# Mutating an antibody Fv against a peptidase

The target is a peptidase, or possibly one domain of it. Its site combines a largely helical surface with a short strand and neighbouring loops.

Target sequence: MMKLNNGGKLPNKFKIANQEITVIIEDSLPNNDYGYFCDATNTIKLARTVKSEYEGNVSMSDEQLRNTFYHELFHVFQFYYNNEFNEIQAQVYANFMCEFIETTEEPF

Starting Fv: VH: EVQLVQSGAEVKKPGESLRISCKGSGYPFSFSFVEWVRQMPGKGLEWMGDIYPGYSKTTYSPSFQGHVTISADKSISTAYLQWSSLKASDTAMYYCARLYVGGPLGGDYWGQGTLVTVSS VL: DIVMTQTPLSLPVTPGEPASISCKSSQSLLFSLLNKNALTWYLQKPGQSPQLLIYWGSIRASGVPDRFSGSGSGTDFTLKISRVEAEDVGVYYCQNLYDPHLTFGQGTKLEIK

In silico complex, binder last:
């Protein structure tokens, strides 16, 4: 488990469809990307920093890291279900999962 | 306030190259899709494609695949639409829009449009 | 690609009367995980850029008067204007946001007769 600054957590690995998926946070990613899923290595990578128009490197917030993780997690689902990627659906899923997590009360 | 400001009108000849721009401000540019939409004179809206700058992901309409290039420069919050070789049939108004994905879904802010005239 | 078919293509309306515009998709637009339809309506007034009216099939965008309403599900969607006003003149478009190719309908031109 990787801890976020606000006490939230992201997995560092998990299984989907009997496949082990690894999650890595790196300082930055190629093409200044927020994140990506590499199906050849079953790896989700998330960027700690990105460049902005007026600032050098900008640190991604915990909320952004979580949002990016769920975006890439949905690509894992798409890959293992039907191998068709859809960026809008992935972002809808990410926003839905973040809202769910932010509004979920503790389990009974 | 959210704004999308497009580059000015262009008059070109067939076979020439062209790149038009769409600069976003007032929102985190890399967190929203930018879509490009063509409107030929007197015709409806045609979706050309979109880019999600945060993931460097671009999707094209089959009608425009291979004819145009959609790109973005996140460092200056700008999306681009580019032709390597214009055709007379490219004469149209071109809009960019922020394609918001969240509570709202769709083009919630639109640029003013860029008129491209390709005349022989 | 998902084909979006609007009817009618031209809609002359007497001021103060209702108007109804149909948009049909060739495939379902339902995001099953959200139980919401990825269908958005726009209005393009004469000489203007398009503006967002209705998203998720039925939710009015900020500042849109309550005389506009959207309904439908799956493949069949309807935009209604309860009382048409002169400022409602323009072309109405639906857009599919389900498929990676985000196709528009052909447009419905609303005119005051």
């Amino acid at each position: 488990m990787m801890k976020l600054n606000n006490g939230g957590k992201l997995p560092n690995k998990f299984k989907i469809a009997n496949q082990e998926i690894t999650v890595i946070i790196e300082d930055s990613l190629p093409n200044n990307d927020y994140g990506y899923f590499c199906d050849a290595t079953n790896t989700i990578k998330l960027a700690r920093t990105v460049k902005s128009e007026y600032e050098g490197n900008v640190s991604m917030s915990d909320e952004q890291l979580r949002n990016t993780f769920y975006h890439e997690l949905f690509h894992v689902f798409q890959f293992y279900y039907n191998n068709e990627f859809n960026e809008i659906q992935a972002q809808v899923y990410a926003n839905f999962m973040c809202e769910f997590i932010e509004t979920t009360e503790e389990p009974f | 306030e959210v704004q999308l400001v497009q580059s000015g009108a262009e008059v070109k000849k067939p076979g020439e190259s062209l790149r038009i721009s769409c600069k976003g401000s007032g929102y985190p540019f890399s967190f929203s899709f930018v879509e490009w939409v063509r409107q030929m004179p007197g015709k409806g809206l045609e979706w050309m494609g979109d880019i999600y700058p945060g993931y460097s992901k671009t999707t094209y309409s089959p009608s425009f695949q291979g004819h145009v290039t959609i790109s973005a420069d996140k460092s200056i919050s700008t999306a681009y639409l580019q032709w390597s070789s214009l055709k007379a049939s490219d004469t149209a108004m071109y809009y960019c829009a922020r394609l918001y994905v969240g509570g709202p879904l769709g083009g919630d802010y639109w640029g003013q449009g860029t008129l491209v005239t390709v005349s022989s | 690609d998902i084909v979006m078919t609007q009817t009618p293509l031209s809609l002359p309306v007497t001021p103060g009367e209702p108007a109804s515009i149909s948009c049909k998709s060739s495939q379902s637009l339902l995001f099953s995980l959200l139980n919401k339809n990825a269908l958005t309506w726009y209005l393009q007034k004469p000489g203007q850029s398009p503006q967002l009216l209705i998203y998720w099939g039925s939710i009015r965008a900020s500042g849109v008067p309550d005389r506009f309403s959207g309904s439908g599900s799956g493949t069949d969607f309807t935009l209604k204007i309860s009382r048409v006003e002169a400022e409602d003149v323009g072309v109405y478009y639906c857009q599919n946001l389900y498929d990676p190719h985000l196709t528009f309908g052909q447009g419905t031109k609303l005119e005051i007769k």

Binder residues carry a VH or VL prefix, and unprefixed residues belong to the target. Numbering is sequential along each chain and follows no antibody scheme. Every structure and outcome here reflects a prediction model's view of the interface, not a laboratory measurement.

At the start, CDR-H2 lies against the target's loop and strand from N31 to G35 and reaches the helical residues T68, H71 and E87, near E72 and H75. CDR-H3 and the VL loops cover a more hydrophobic patch formed by I88, V92 and F96. Each round mutates the running best and is compared with it.

## Round 1: VH Y55K + VL Y98L

With VH Y55K + VL Y98L, the modelled interface is about unchanged, and the starting design remains the running best. In CDR-H2, the lysine keeps the tyrosine's contact with H71 but trades Y34, G35 and T68 for salt bridges to E72 and E87 and a hydrogen bond to H75. In CDR-L3, VL L98 keeps the backbone hydrogen bond to N86 and loses the one to Q89. Gains and losses may cancel.

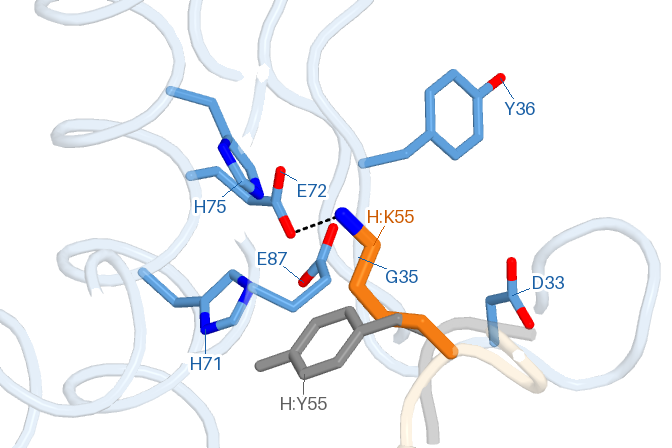
VH Y55K near H71, E72, H75 and E87, with the old side chain gray, the new one orange and target residues blue. In every panel, a dashed line is a polar contact in that particular model; a bond that most other predictions lack is treated as absent in the text.

## Round 2: VL L102F

VL L102F is inferior by the score. The CDR-L3 leucine rests against I88, whereas the phenylalanine variant cannot be placed reliably. A rigid ring may be too large for this hydrophobic spot.

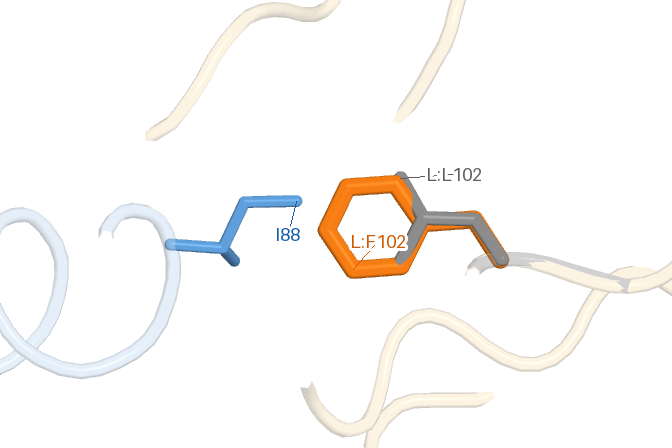
VL L102F beside I88, with the variant laid onto the earlier design's pose.

## Round 3: VL D99S

VL D99S improves the modelled interface and becomes the running best. Both residues at this CDR-L3 position only graze N86, so local contacts do not explain the gain. Elsewhere, framework residue VH K74 gains a salt bridge to D33, while VH S56 loses its hydrogen bond to the N31 backbone. Removing a negative charge may suit a site that carries several acidic residues.

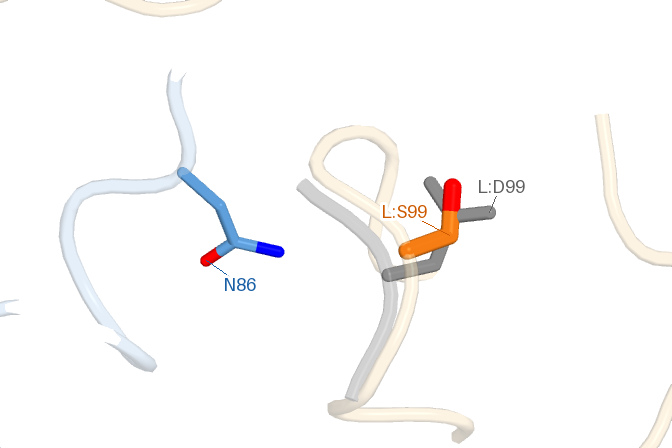
VL D99S beside N86.

## Round 4: VH S30A + VH G54S

The modelled interface deteriorates with VH S30A + VH G54S. In CDR-H1, alanine gives up the serine's contact with Y34. In CDR-H2, VH G54 pairs backbone to backbone with Y34; its replacement still hydrogen-bonds to that residue and also presses against it. The pose shifts, separating VH Y52 from H71, VH S56 from D33 and VH K57 from E87. The added side chain may displace the loop, but either mutation could be responsible.

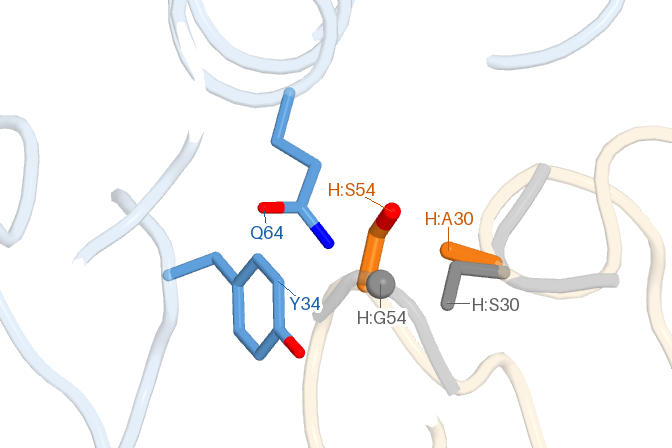
VH S30A + VH G54S near Y34 and Q64, with the old binder laid onto the new pose.

## Round 5: VL F31Y

By the score, VL F31Y is inferior to the running best. The CDR-L1 phenylalanine lies on Q89 and V92, and with tyrosine the prediction settles on no dependable arrangement. The extra hydroxyl may lack room, or may be buried without a hydrogen-bond partner.

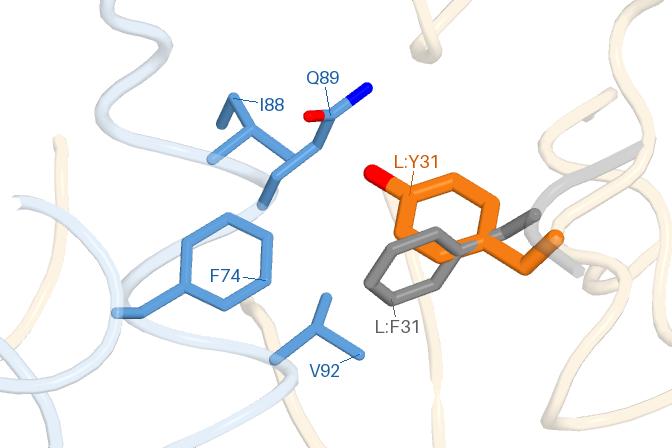
VL F31Y among F74, I88, Q89 and V92.

## Round 6: VL Y98I

VL Y98I leaves the modelled interface about level and is not kept. Isoleucine preserves the backbone hydrogen bonds to N86 and Q89, and VL L33 picks up contact with Y93. Since this position engages the target through its main chain, the aromatic ring appears dispensable.

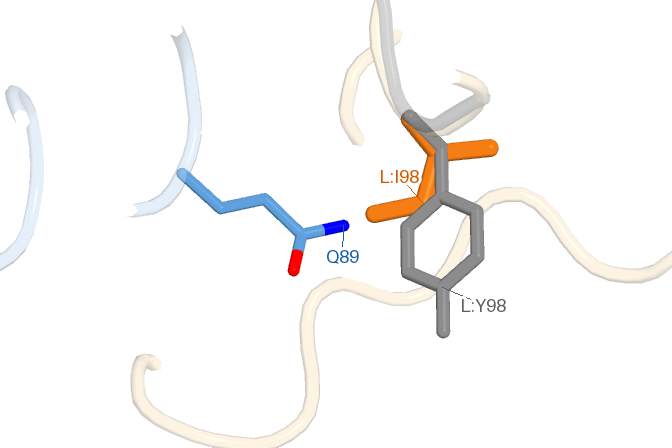
VL Y98I beside Q89.

## Round 7: VL Y98K

Under VL Y98K, the modelled interface deteriorates. The variant's placement is uncertain, so the backbone bonds to N86 and Q89 cannot be confirmed. Set against leucine and isoleucine, lysine suggests that this position tolerates a change of shape more readily than a positive charge.

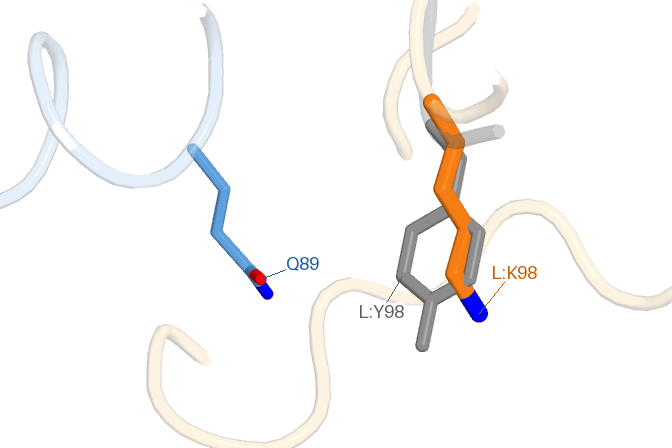
VL Y98K beside Q89.

## Round 8: VH Y55V

VH Y55V comes out inferior by the score. The tyrosine spans Y34, T68 and H71, while the valine variant has no trustworthy placement. A short, branched side chain probably can neither cover that surface nor supply the salt bridges that lysine makes in round 1.

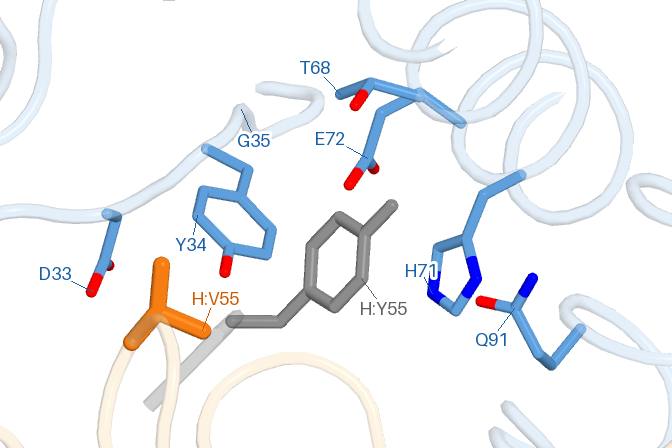
VH Y55V near Y34, T68 and H71, with the variant laid onto the earlier design's pose.

## Round 9: VH K57R

With VH K57R the modelled interface improves, and the mutation joins VL D99S in the running best. The CDR-H2 lysine simply leans on E87. Arginine keeps that contact and adds salt bridges to E72 and E87 and a hydrogen bond to H75. Its broad guanidinium group can donate hydrogen bonds in several directions, which plausibly suits this acidic cluster.

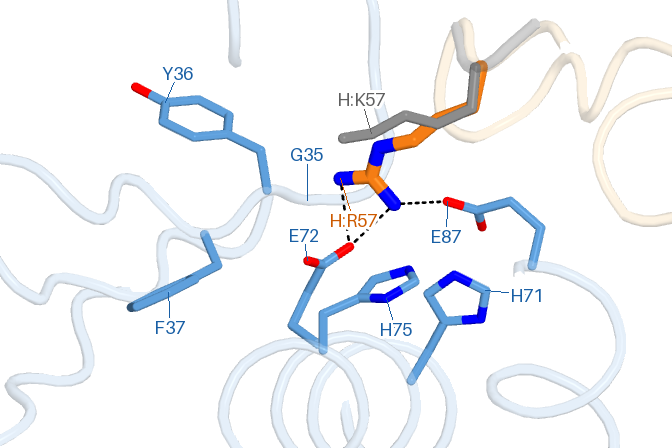
VH K57R among G35, H71, E72, H75 and E87.

## Round 10: VH G54D + VL F31I

VH G54D + VL F31I is far inferior by the score. The glycine's backbone bond to Y34 and the phenylalanine's contacts with Q89 and V92 give way to a complex that cannot be modelled with confidence. Aspartate may crowd the strand and repel nearby acids, and isoleucine may cover less surface than the ring, but their effects cannot be separated.

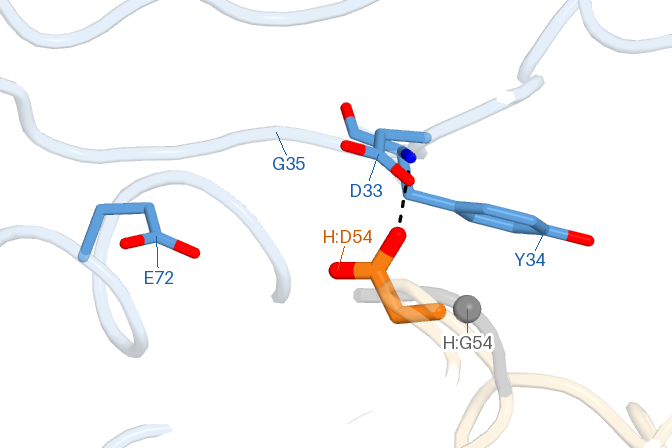
VH G54D near D33, Y34, G35 and E72.

## Round 11: VL K36I

The modelled interface deteriorates sharply with VL K36I. The CDR-L1 lysine has no lasting contact with the target, and isoleucine only brushes V92. Elsewhere, VL F31 gains N86 and VL L33 gains F74 and Y81, while VH Y55 loses E72 and VH K74 loses contacts with N31 and N32. Contact seems to move from VH towards VL, though this does not clearly explain so large a drop.

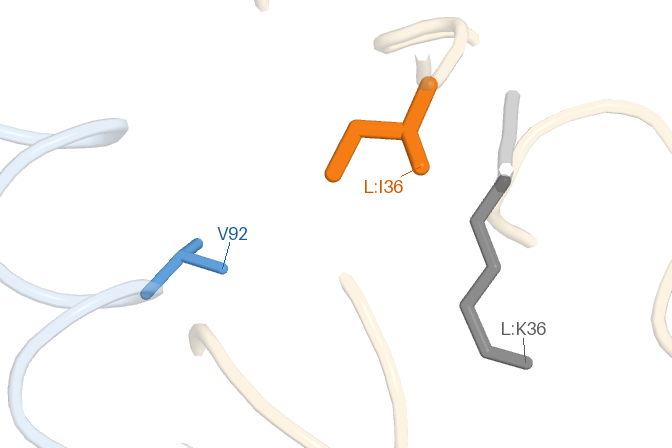
VL K36I beside V92.

## Round 12: VL Y98L + VL P100S

VL Y98L + VL P100S is superior by the score, and both mutations enter the running best. The backbone of VL Y98 by now bonds only to N86, whereas that of the leucine reaches Q89 as well. The proline sits against E84 and N86, and the serine merely skims N86. Removing proline may let CDR-L3 settle more comfortably, but neither mutation is tested alone, so the credit belongs to the pair.

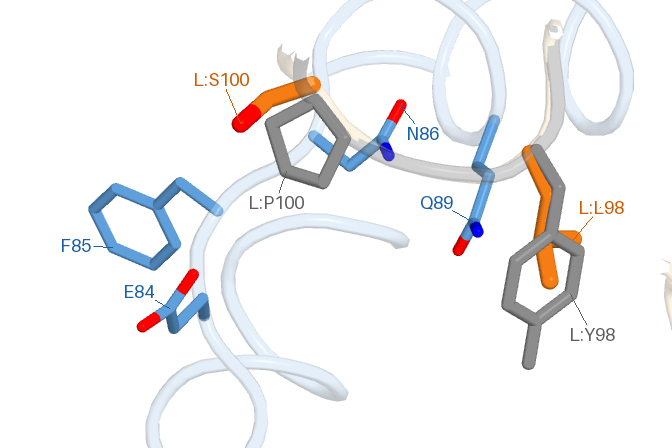
VL Y98L + VL P100S near E84, F85, N86 and Q89.

## Round 13: VH S30T + VH Y55K

With VH S30T + VH Y55K, the design is far inferior by the score. Threonine turns a faint contact with Y34 into a hydrogen bond. Lysine abandons Y34, G35, T68 and H71 for salt bridges to E72 and E87, and VH K74 loses its bonds to N31 and D33.

Unlike in round 1, VH R57 already engages those glutamates. A further cation may therefore add too little to repay the loss of the ring, although the threonine could also contribute to the decline.

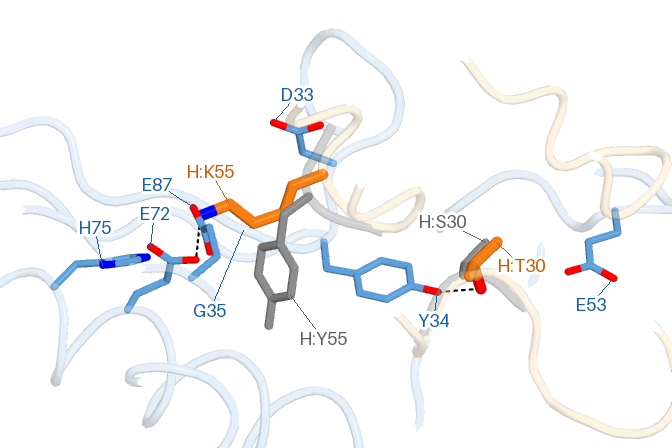
VH S30T + VH Y55K near Y34, G35, E72 and E87.

## Round 14: VL S32Q

VL S32Q is about even by the score and is not carried forward. Neither side chain makes a persistent contact with the target, so this polar swap in CDR-L1 probably has little to act on.

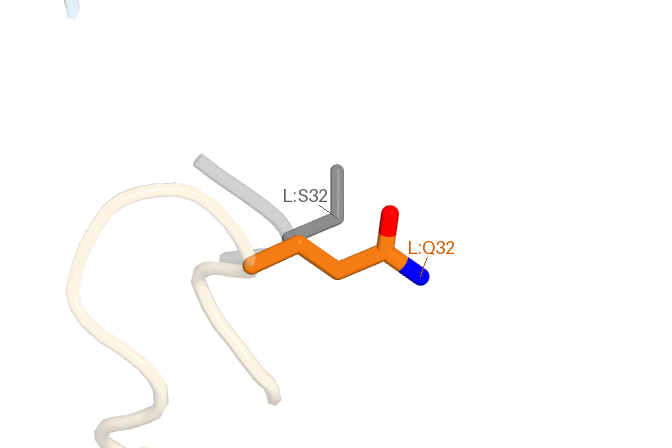
VL S32Q, with no target residue close enough to draw.

## Round 15: VL K36I

Applied to the current running best, VL K36I leaves the modelled interface much the same and is not kept. Neither residue steadily touches the target, and VL L34 loses contact with V92. The contrast with round 11 suggests that the effect depends on the surrounding sequence, here the altered CDR-L3. The mutation helps in neither setting.

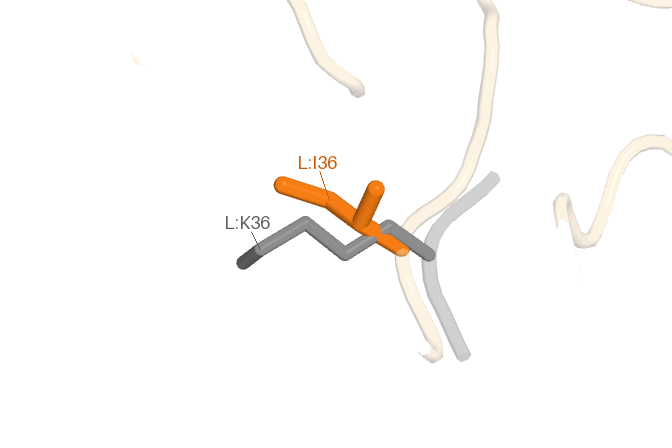
VL K36I, with no target residue close enough to draw.

## Round 16: VH S56R

VH S56R makes the modelled interface deteriorate greatly. The CDR-H2 serine hydrogen-bonds to D33, while arginine makes only glancing contact with N31, N32 and D33. Opposite charges need suitable geometry to pair, and arginine is probably too long to use the spot that serine fits.

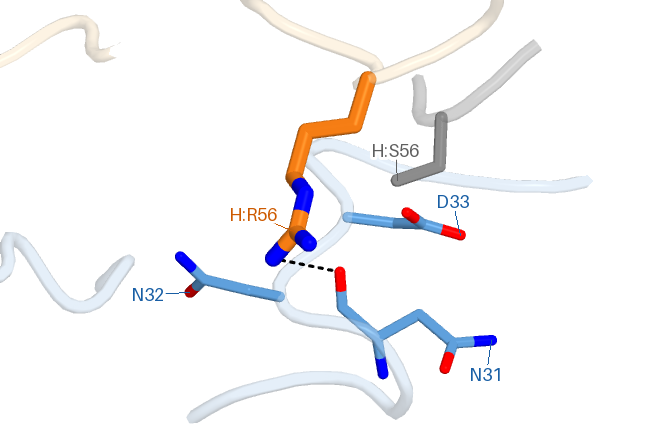
VH S56R beside N31, N32 and D33.

## Round 17: VH G54Y

By the score, VH G54Y is far inferior. Glycine pairs with the Y34 backbone, and the tyrosine variant finds no convincing position on the target. This mutation stands alone and agrees with rounds 4 and 10: the close approach probably requires either glycine's small size or its backbone freedom.

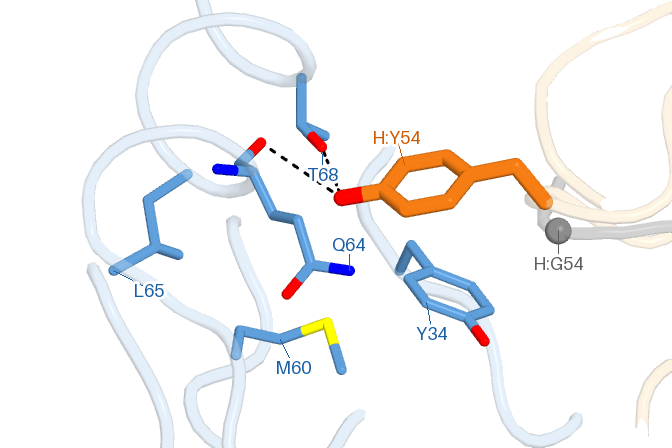
VH G54Y near Y34, M60, Q64, L65 and T68.

## The resulting design

The overall best is the design from round 12, carrying VH K57R + VL Y98L + VL D99S + VL P100S. It is far superior to the start by the score, and its interface is predicted with moderate confidence.

Final Fv: VH: EVQLVQSGAEVKKPGESLRISCKGSGYPFSFSFVEWVRQMPGKGLEWMGDIYPGYSRTTYSPSFQGHVTISADKSISTAYLQWSSLKASDTAMYYCARLYVGGPLGGDYWGQGTLVTVSS VL: DIVMTQTPLSLPVTPGEPASISCKSSQSLLFSLLNKNALTWYLQKPGQSPQLLIYWGSIRASGVPDRFSGSGSGTDFTLKISRVEAEDVGVYYCQNLLSSHLTFGQGTKLEIK

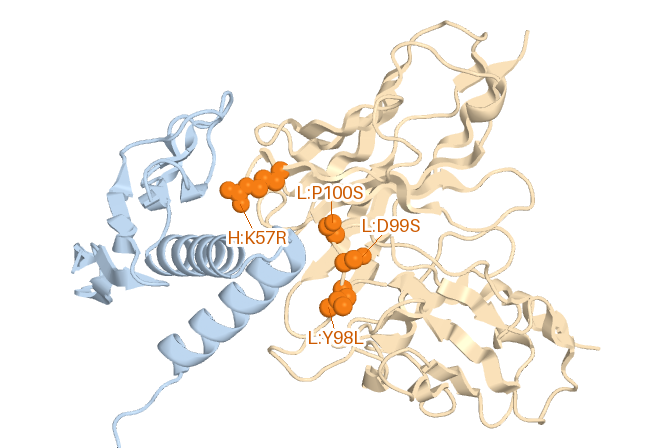
The whole final complex, with the target pale blue, the binder pale orange and side chains that differ from the start as orange spheres.

## What this target wants from a binder

Around the strand and acidic cluster, the predictions favor a closely fitted CDR-H2. VH G54 pairs with the Y34 backbone, aromatic VH Y55 covers Y34, T68 and H71, small polar VH S56 meets D33, and VH R57 links E72, H75 and E87. VH F31, VH Y52 and framework VH K74 add supporting contacts, though no round tests alternatives to them.

Over I88, V92 and F96, the predictions favor nonpolar side chains of matching size, with VL F31 preferred to tyrosine and VL L102 to phenylalanine. VH F33, VH L99, VH V101, VL L34 and VL W56 complete this cover and are likewise untested. Beside N86 and Q89, the favored CDR-L3 has hydrophobic VL L98, bonding through its backbone, followed by small, neutral VL S99 and VL S100.

The predictions disfavor adding a side chain at VH G54, shortening VH Y55 to valine, lengthening VH S56 to arginine and placing lysine at VL position 98. They also caution against trading the VH Y55 ring for another cation once VH R57 serves the glutamates.